Reshaping an antibody against a fish CARD domain

The target was a CARD domain-containing protein from Percomorphaceae, a large group of fishes. The site spanned several helices and the C-terminal tail, mixing hydrophobic side chains with acidic ones.

Target sequence: MLLTVYSQFIDRVSEPVLKKLLDKLLEQHVINDQEMESVRSQQSRADKARDVIDTVRRKGSKASSLLIDALCEEDPCLFTELNLM

Starting antibody Fv: VH: EVQLVESGGGLVQPGGSLRLSCVASGLKVSNRPMSWVRQAPGKGLEWVSAINALDGETYYSDSVKGRFTISRDSSMNTLYLQMDSLRVEDTAVYFCARYLVLLYSSAGGNPKSLEYWGQGTLVTVSS VL: QSVVTQPPSVSAAPGQKVTISCSGGSFLGDGIAVSWYQQLPGTAPKLLIYDSSDRPSGIPDRFSGSKSGTSATLDITGLQTGDEADYYCGTFDNSRGSFVFGGGTKLTVL

Computed backbone of the complex, before any changes:
């Protein structure tokens, strides 16, 4: 049974990588300061990851592509394990 | 802005070889899977080959397996298709295309679609 | 001989609606998404629909896609003469790492 990319990202992404992804998304204006603060206020790593991917999904395919690019740069091993290749 | 520009097509005799190039701009060729797709005159689209992002694993249609080789050069940001032992039925316009991949799908899988396309380069295999 | 089948042609008058089908049995089963491509005469294909029903930026909402069971459809409403093109459905085959196109449908706008 294969897990979805969505669920695997949430299960596997590390907090240091999430911080780097958030910085890139803010820099590229994919998210704003309020959305950044919302993610940072989550109690768990998994809740932060879920908030990031849900926020980006809500913003459309261009935003999703920018997150995928950032992930490829910041954690190429996870990118490969998620079968995004 | 993403652009894919193919080159290297031309007229070649059966049994000959050509190498097609696809220069990308606005993105890195190694960050998404990419494909070659061909279209014989008056016919539909036929997938030819793909190369994975990062690890570069390659895939081929049965019609070209053993004769064509897909590769890339990250420093030149270029995708290649080496075509050997060409046949008349390989005559087609060859397109370079880049996959769209998603983190979330309402279908619940790992859907891939061909988001960006070049304008194509014509390969004619004829005596 | 594509395993994914489309009608070879459809036609309708300007302003009307057409539906193009894409059928593939188990290749289009549950959990399998379909994409749609428009190819205007003499041009490269262009992505119209991904993930069965989503539109890339710049595609007007008169193009819509849906999938039910092993069949997918592309609906085009408010037909314009500029919509005259070939339309292809396609799907990614994870088991082989390959992509499969339907046979294509020629749309004529009368």
């Amino acid at each position: 049974m294969l897990l979805t990319v969505y669920s695997q990202f949430i299960d596997r992404v590390s907090e240091p990588v999430l911080k780097k992804l958030l910085d890139k998304l803010l820099e590229q204006h994919v998210i704003n300061d309020q959305e950044m603060e919302s993610v940072r206020s989550q109690q768990s790593r998994a809740d932060k990851a879920r908030d990031v991917i849900d926020t980006v999904r809500r913003k459309g395919s261009k935003a999703s592509s920018l997150l995928i690019d950032a992930l490829c740069e910041e954690d190429p091993c996870l990118f490969t394990e998620l079968n995004l290749m | 802005e993403v652009q894919l520009v193919e080159s290297g097509g031309g007229l070649v005799q059966p049994g000959g070889s050509l190498r097609l190039s696809c220069v990308a701009s606005g993105l890195k060729v190694s960050n998404r899977p990419m494909s070659w797709v061909r279209q014989a005159p008056g016919k539909g689209l036929e997938w030819v080959s793909a190369i994975n992002a990062l690890d570069g694993e390659t895939y081929y249609s049965d019609s070209v397996k053993g004769r064509f080789t897909i590769s890339r050069d990250s420093s030149m940001n270029t995708l290649y298709l080496q075509m050997d032992s060409l046949r008349v039925e390989d005559t087609a316009v060859y397109f370079c295309a880049r996959y769209l991949v998603l983190l979330y799908s309402s279908a619940g899988g790992n859907p891939k679609s061909l988001e960006y396309w070049g304008q194509g380069t014509l390969v004619t295999v004829s005596s | 001989q594509s395993v994914v089948t489309q009608p070879p042609s459809v036609s309708a008058a300007p302003g009307q609606k057409v539906t193009i089908s894409c059928s593939g049995g188990s290749f289009l089963g549950d959990g399998i998404a379909v994409s749609w491509y428009q190819q205007l005469p003499g041009t490269a294909p262009k992505l119209l629909i991904y993930d069965s029903s989503d539109r890339p930026s710049g595609i007007p909402d008169r193009f819509s896609g849906s999938k039910s069971g092993t069949s997918a459809t592309l609906d085009i409403t408010g037909l314009q003469t500029g919509d005259e093109a070939d339309y292809y459905c396609g799907t990614f085959d994870n088991s082989r790492g390959s992509f499969v196109f339907g046979g294509g449908t020629k749309l004529t706008v009368l």

Antibody residues are labelled heavy or light, and all others belong to the target. Numbering runs sequentially along each chain. Every structure and change in binding here was computed, not measured. Each mutant was built on, and compared with, the best design so far, called the working design.

1. The first mutant paired heavy L102→F with light Y50→F. The leucine had grazed V5, I68 and L84, while the tyrosine lay against S61. Predicted affinity was lower. Heavy F102 stayed just as peripheral, and light F50 lost its hold on S61, so the pair apparently gave up a contact for little return.

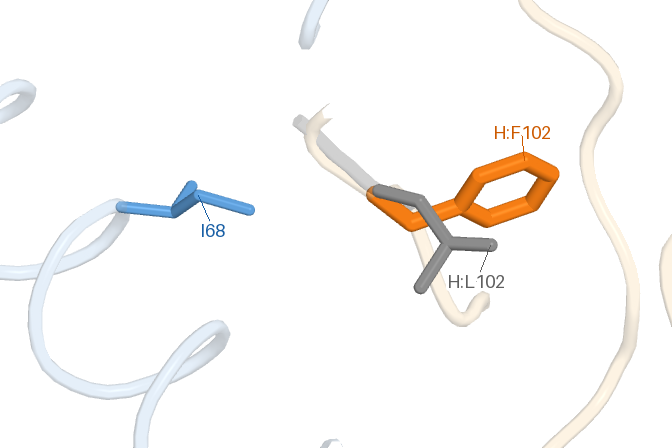
Heavy L102→F near I68, with the old side chain gray, the new one orange and target residues blue. Throughout, dashed lines are the polar contacts of just the one model drawn; only those that persist from model to model count as bonds in the text.

2. Heavy R32→K, N52→W and K112→Q came next. The arginine had formed a salt bridge with D69, hydrogen-bonded to the S65 backbone and rested on I68. Heavy N52 had touched M85, and heavy K112 had bonded to the N83 backbone. The mutant scored far below the working design, with no reliable placement on the target. Lysine keeps the charge but lacks arginine's broad hydrogen-bonding head, one of several possible causes.

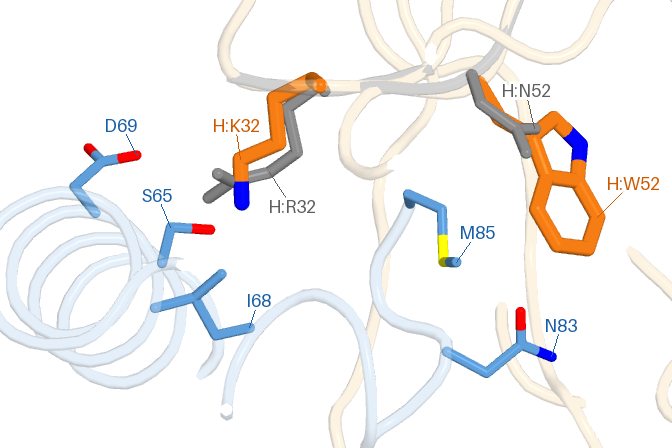
Heavy R32→K and N52→W laid onto the earlier pose, with S65, D69 and M85.

3. Heavy L54→H replaced a CDR-H2 leucine nestled against C72, P76 and F79, and heavy Y104→W a tyrosine lying on Y6 and R57. Together they were predicted to weaken binding. The tryptophan kept both partners, but the histidine retained only P76, suggesting that a polar ring suited this greasy patch poorly.

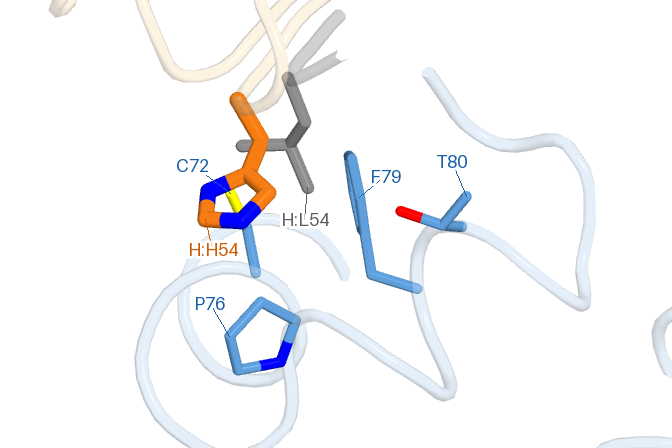
Heavy L54→H beside C72, P76 and F79.

4. Heavy R32→F, L103→P and Y104→W changed the D69 partner, the tyrosine on Y6 and R57, and a CDR-H3 leucine seated among V5, I53, L67, I68 and L84. That leucine also shared a backbone hydrogen bond with Y6. The set was predicted to destabilize the complex severely, and the pose became uncertain. Phenylalanine cannot form a salt bridge and proline lacks a backbone NH, so either may have hurt.

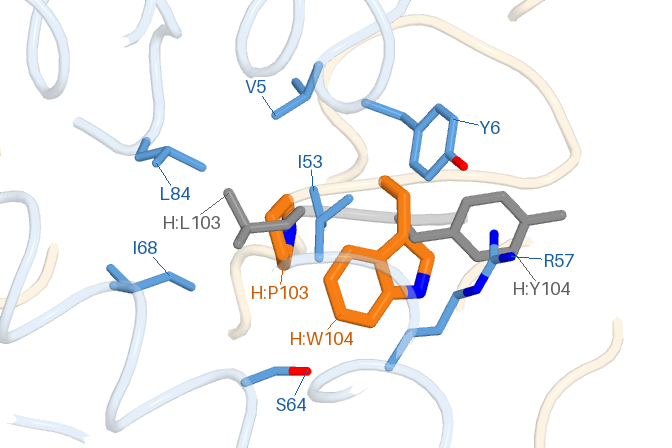
Heavy L103→P and Y104→W among Y6, I53, R57 and I68.

5. Heavy N31→H, P33→A and D55→G altered an asparagine on C72, a proline on M85 and an aspartate that only brushed M85. This mutant scored above the working design and replaced it. The histidine hydrogen-bonded to D69 and lay across C72 and E73, while the two smaller residues made little or no contact. Heavy K28 gained a salt bridge with E73, and heavy L54 and K112 reached M85. Broader coverage of the acidic helix may have helped, though no substitution was tested alone.

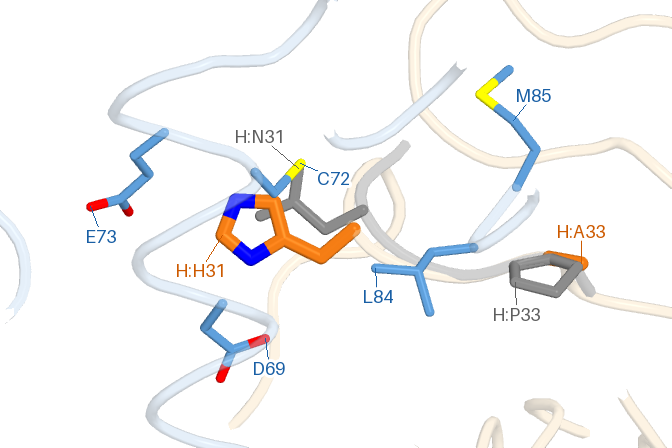
Heavy N31→H and P33→A with D69, C72, E73 and M85.

6. Heavy A33→S, heavy V101→L and light N94→Q changed residues that skimmed M85, rested on L84 and skimmed N83, respectively. Predicted affinity was much lower. The serine added a hydrogen bond to the M85 backbone and the other two kept their partners, but heavy A53 and L54 came off M85. These modest shifts did not explain so large a drop.

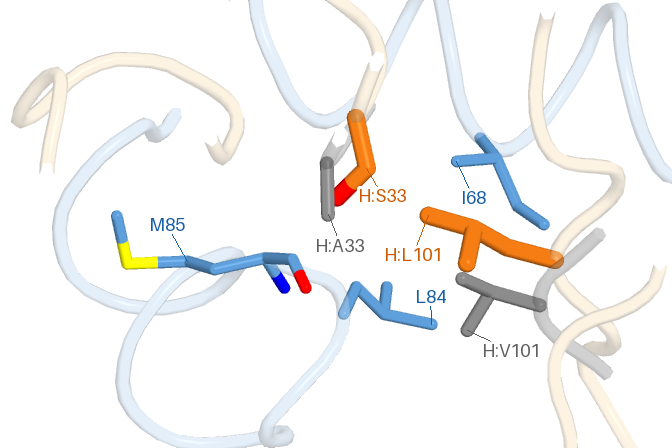
Heavy V101→L and A33→S near I68, L84 and M85.

7. Heavy L54→Y and V101→Y put tyrosines where leucine had covered C72, P76, F79 and M85, and valine had met L84. The pair was predicted to diminish binding sharply. Heavy Y101 reached I68 and M85 as well, but heavy Y54 kept only F79, and heavy K112 lost its bond to M85. Like histidine, tyrosine seemed to fit position 54 less snugly than leucine.

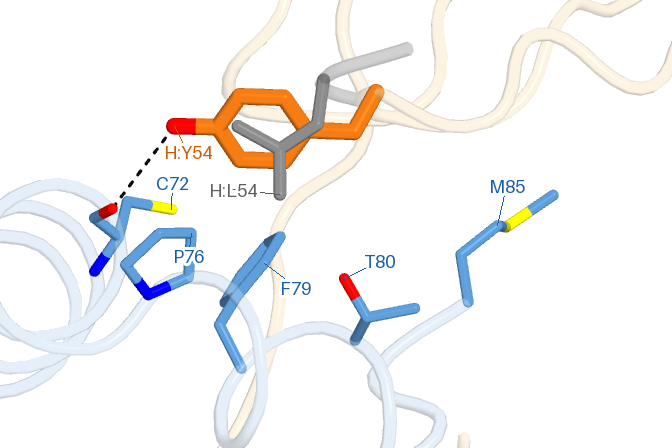
Heavy L54→Y beside C72, P76, F79 and M85.

8. Heavy H31→E and R32→V replaced both CDR-H1 residues bonded to D69. The result scored far below the working design and had no dependable pose. Removing a positive charge and adding a negative one opposite D69 and E73 probably turned attraction into repulsion.

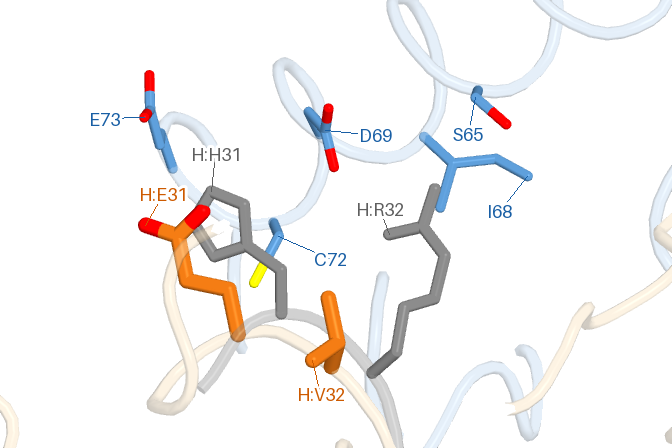
Heavy H31→E and R32→V laid onto the earlier pose, with S65, D69 and E73.

9. Heavy A33→L, L102→F and Y104→Q involved slight contacts with M85 at the first position, slight ones with V5 and L84 at the second, and packing on Y6 and R57 at the third. Binding was predicted to weaken greatly. No trustworthy pose emerged, so crowding near M85 and the loss of the tyrosine ring remained guesses.

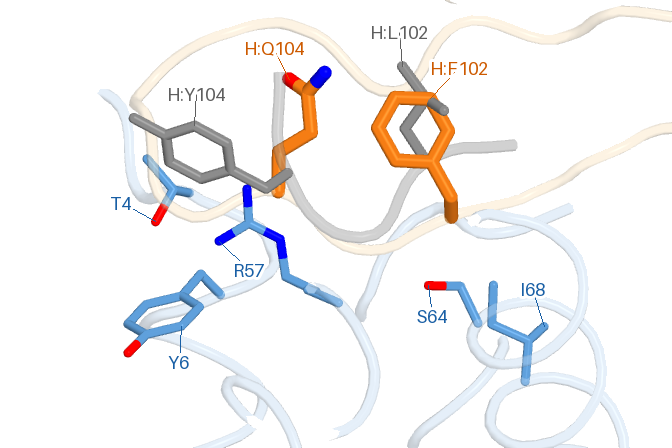
Heavy Y104→Q and L102→F near Y6, R57 and I68.

10. Heavy H31→F, R32→S and L103→Y replaced the two D69 partners and the leucine, now lodged against I53, S64 and I68. Predicted affinity fell steeply. The antibody shifted, and heavy R98 took up D69. The phenylalanine kept C72 and E73, the serine made no lasting contact, and the tyrosine lay on S65, I68 and L84 without the backbone bond to Y6. Its ring may have been too large for the leucine's seat.

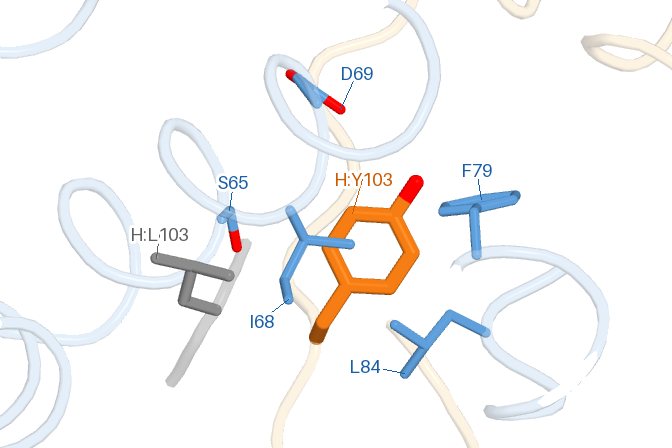
Heavy L103→Y with S65, I68 and L84, the old binder laid onto the new pose.

11. Heavy H31→R, at the histidine spanning D69, C72 and E73, came with heavy S106→P and light G31→D, where neither residue had held the target. This mutant scored well below the working design. The arginine formed a salt bridge with E73 but left D69, and heavy K28 lost E73, perhaps through competition. The other two still made no steady contact, though they could have altered loop shape.

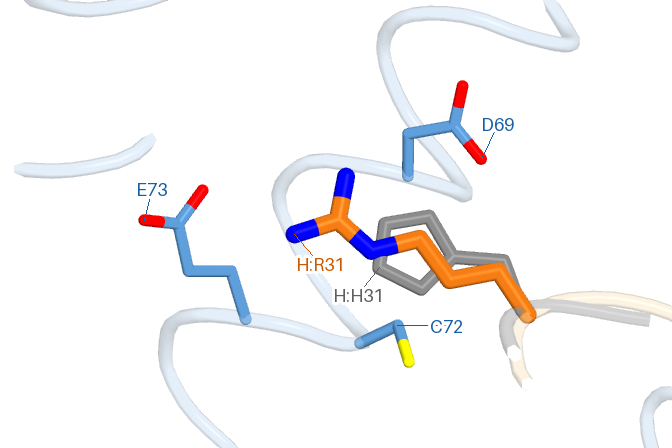
Heavy H31→R facing D69, C72 and E73.

12. Heavy N52→I and L103→V changed the asparagine on M85 and the leucine against I53, S64 and I68. They were predicted to destabilize the complex markedly. Valine preserved the Y6 backbone bond and met I53 and I68, but isoleucine lost M85. Heavy L54, V101 and K112 also lost contacts with L84 or M85, pointing to a looser grip on the tail.

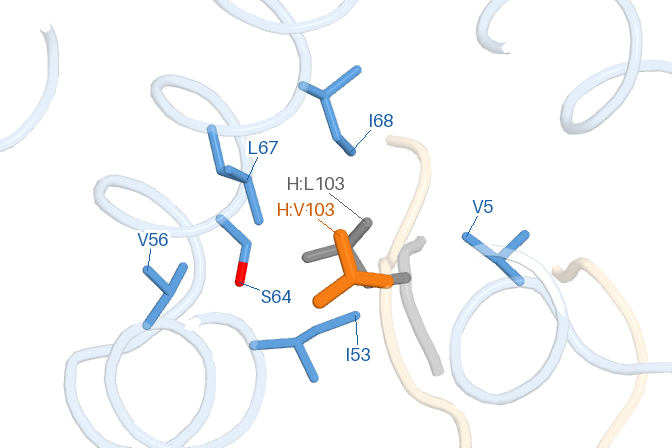
Heavy L103→V among I53, S64 and I68.

13. Heavy R32→Y and L103→T exchanged the arginine paired with D69 and the leucine against I53 and I68. Predicted affinity was far lower, and the antibody's position was unresolved. Losing the charge while putting a short polar side chain in a hydrophobic spot was the likely cost.

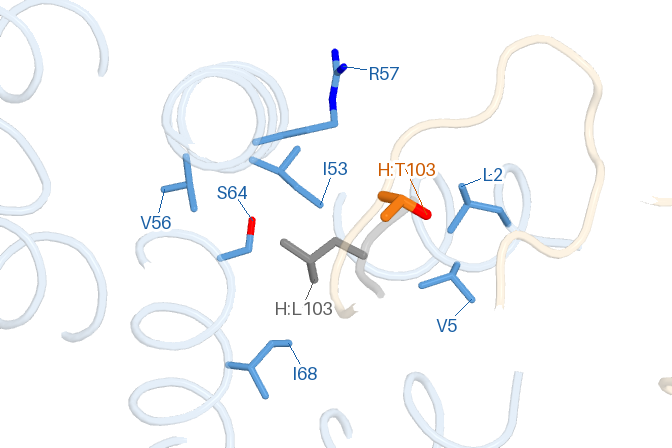
Heavy L103→T among I53, S64 and I68.

14. Heavy A33→Y and N52→I enlarged an alanine at the edge of M85 and replaced an asparagine resting on it. The pair was predicted to diminish binding heavily, with no convincing pose. Tyrosine may have crowded the tail, although the earlier mutant containing heavy I52 had also scored poorly.

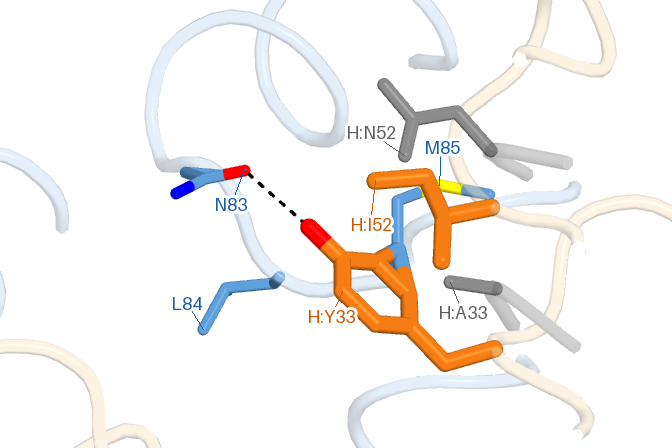
Heavy A33→Y and N52→I beside N83, L84 and M85.

15. Heavy H31→R and N52→R placed arginines where histidine had bonded to D69 and asparagine had touched M85. The mutant scored below the working design. Heavy R52 kept M85 and hydrogen-bonded to N83, and heavy A33 gained a backbone bond with M85. Heavy R31 again paired with E73 while heavy K28 lost it, so the added charge may merely have displaced an existing salt bridge.

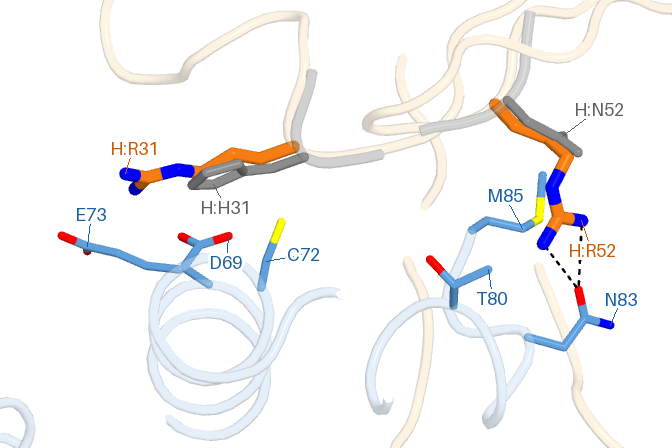
Heavy H31→R and N52→R with D69, E73, N83 and M85.

16. Heavy H31→N and N52→R changed the same histidine on D69 and asparagine on M85. They were predicted to strengthen binding and were carried forward. Heavy R52 and A33 engaged the tail as in the previous mutant, and heavy R98 gained a salt bridge with D69. The restored asparagine hydrogen-bonded to E73 while heavy K28 kept its salt bridge. Only position 31 separated these two mutants, so asparagine outscored arginine there, plausibly because it could share E73.

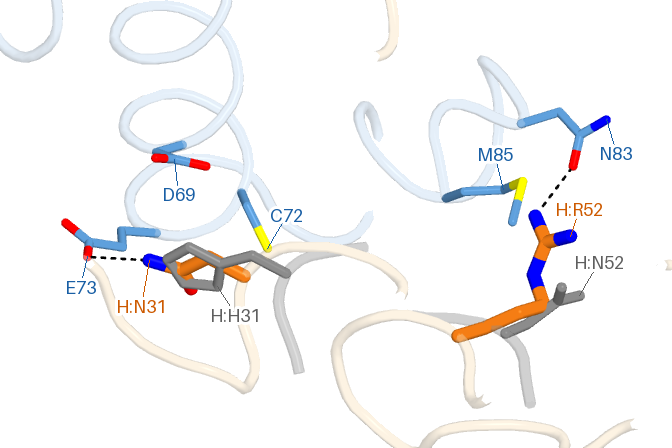
Heavy H31→N and N52→R with D69, E73, N83 and M85.

That mutant was the best overall, differing from the start by heavy P33→A, N52→R and D55→G. Its predicted affinity was far higher than the starting antibody's, and its interface was modelled with moderate confidence.

Final design: VH: EVQLVESGGGLVQPGGSLRLSCVASGLKVSNRAMSWVRQAPGKGLEWVSAIRALGGETYYSDSVKGRFTISRDSSMNTLYLQMDSLRVEDTAVYFCARYLVLLYSSAGGNPKSLEYWGQGTLVTVSS VL: QSVVTQPPSVSAAPGQKVTISCSGGSFLGDGIAVSWYQQLPGTAPKLLIYDSSDRPSGIPDRFSGSKSGTSATLDITGLQTGDEADYYCGTFDNSRGSFVFGGGTKLTVL

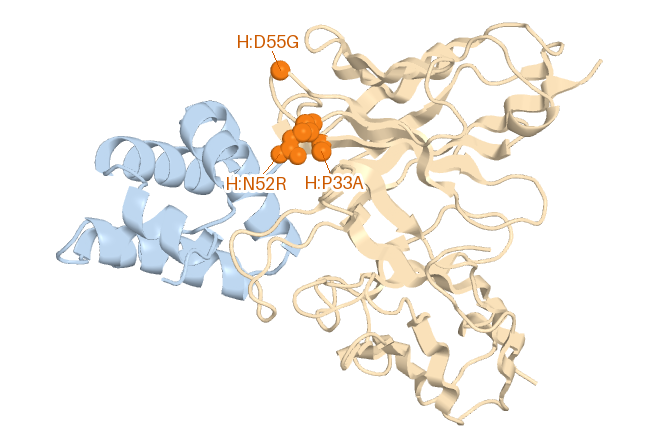
The final complex, target pale blue and antibody pale orange, with side chains changed from the start as orange spheres.

Because substitutions came in groups, most lessons remained inferences. The predictions favored positive charge facing D69 and E73, supplied by heavy K28, R32 and R98, with a compact, neutral hydrogen-bonding residue at heavy 31. They favored leucine at heavy 103, against F9, I53, L67, I68 and L84, and at heavy 54, against C72, P76 and F79. Valine at heavy 101 and tyrosines at heavy 104 and light 50 completed that packing. At the tail, they favored alanine at heavy 33, bonding to M85 through its backbone, and arginine at heavy 52, reaching N83. Every mutant that replaced heavy R32 or L103 scored far lower. Other choices to avoid, on these predictions, were rings at heavy 54, bulk at heavy 33, isoleucine at heavy 52 and either charge at heavy 31.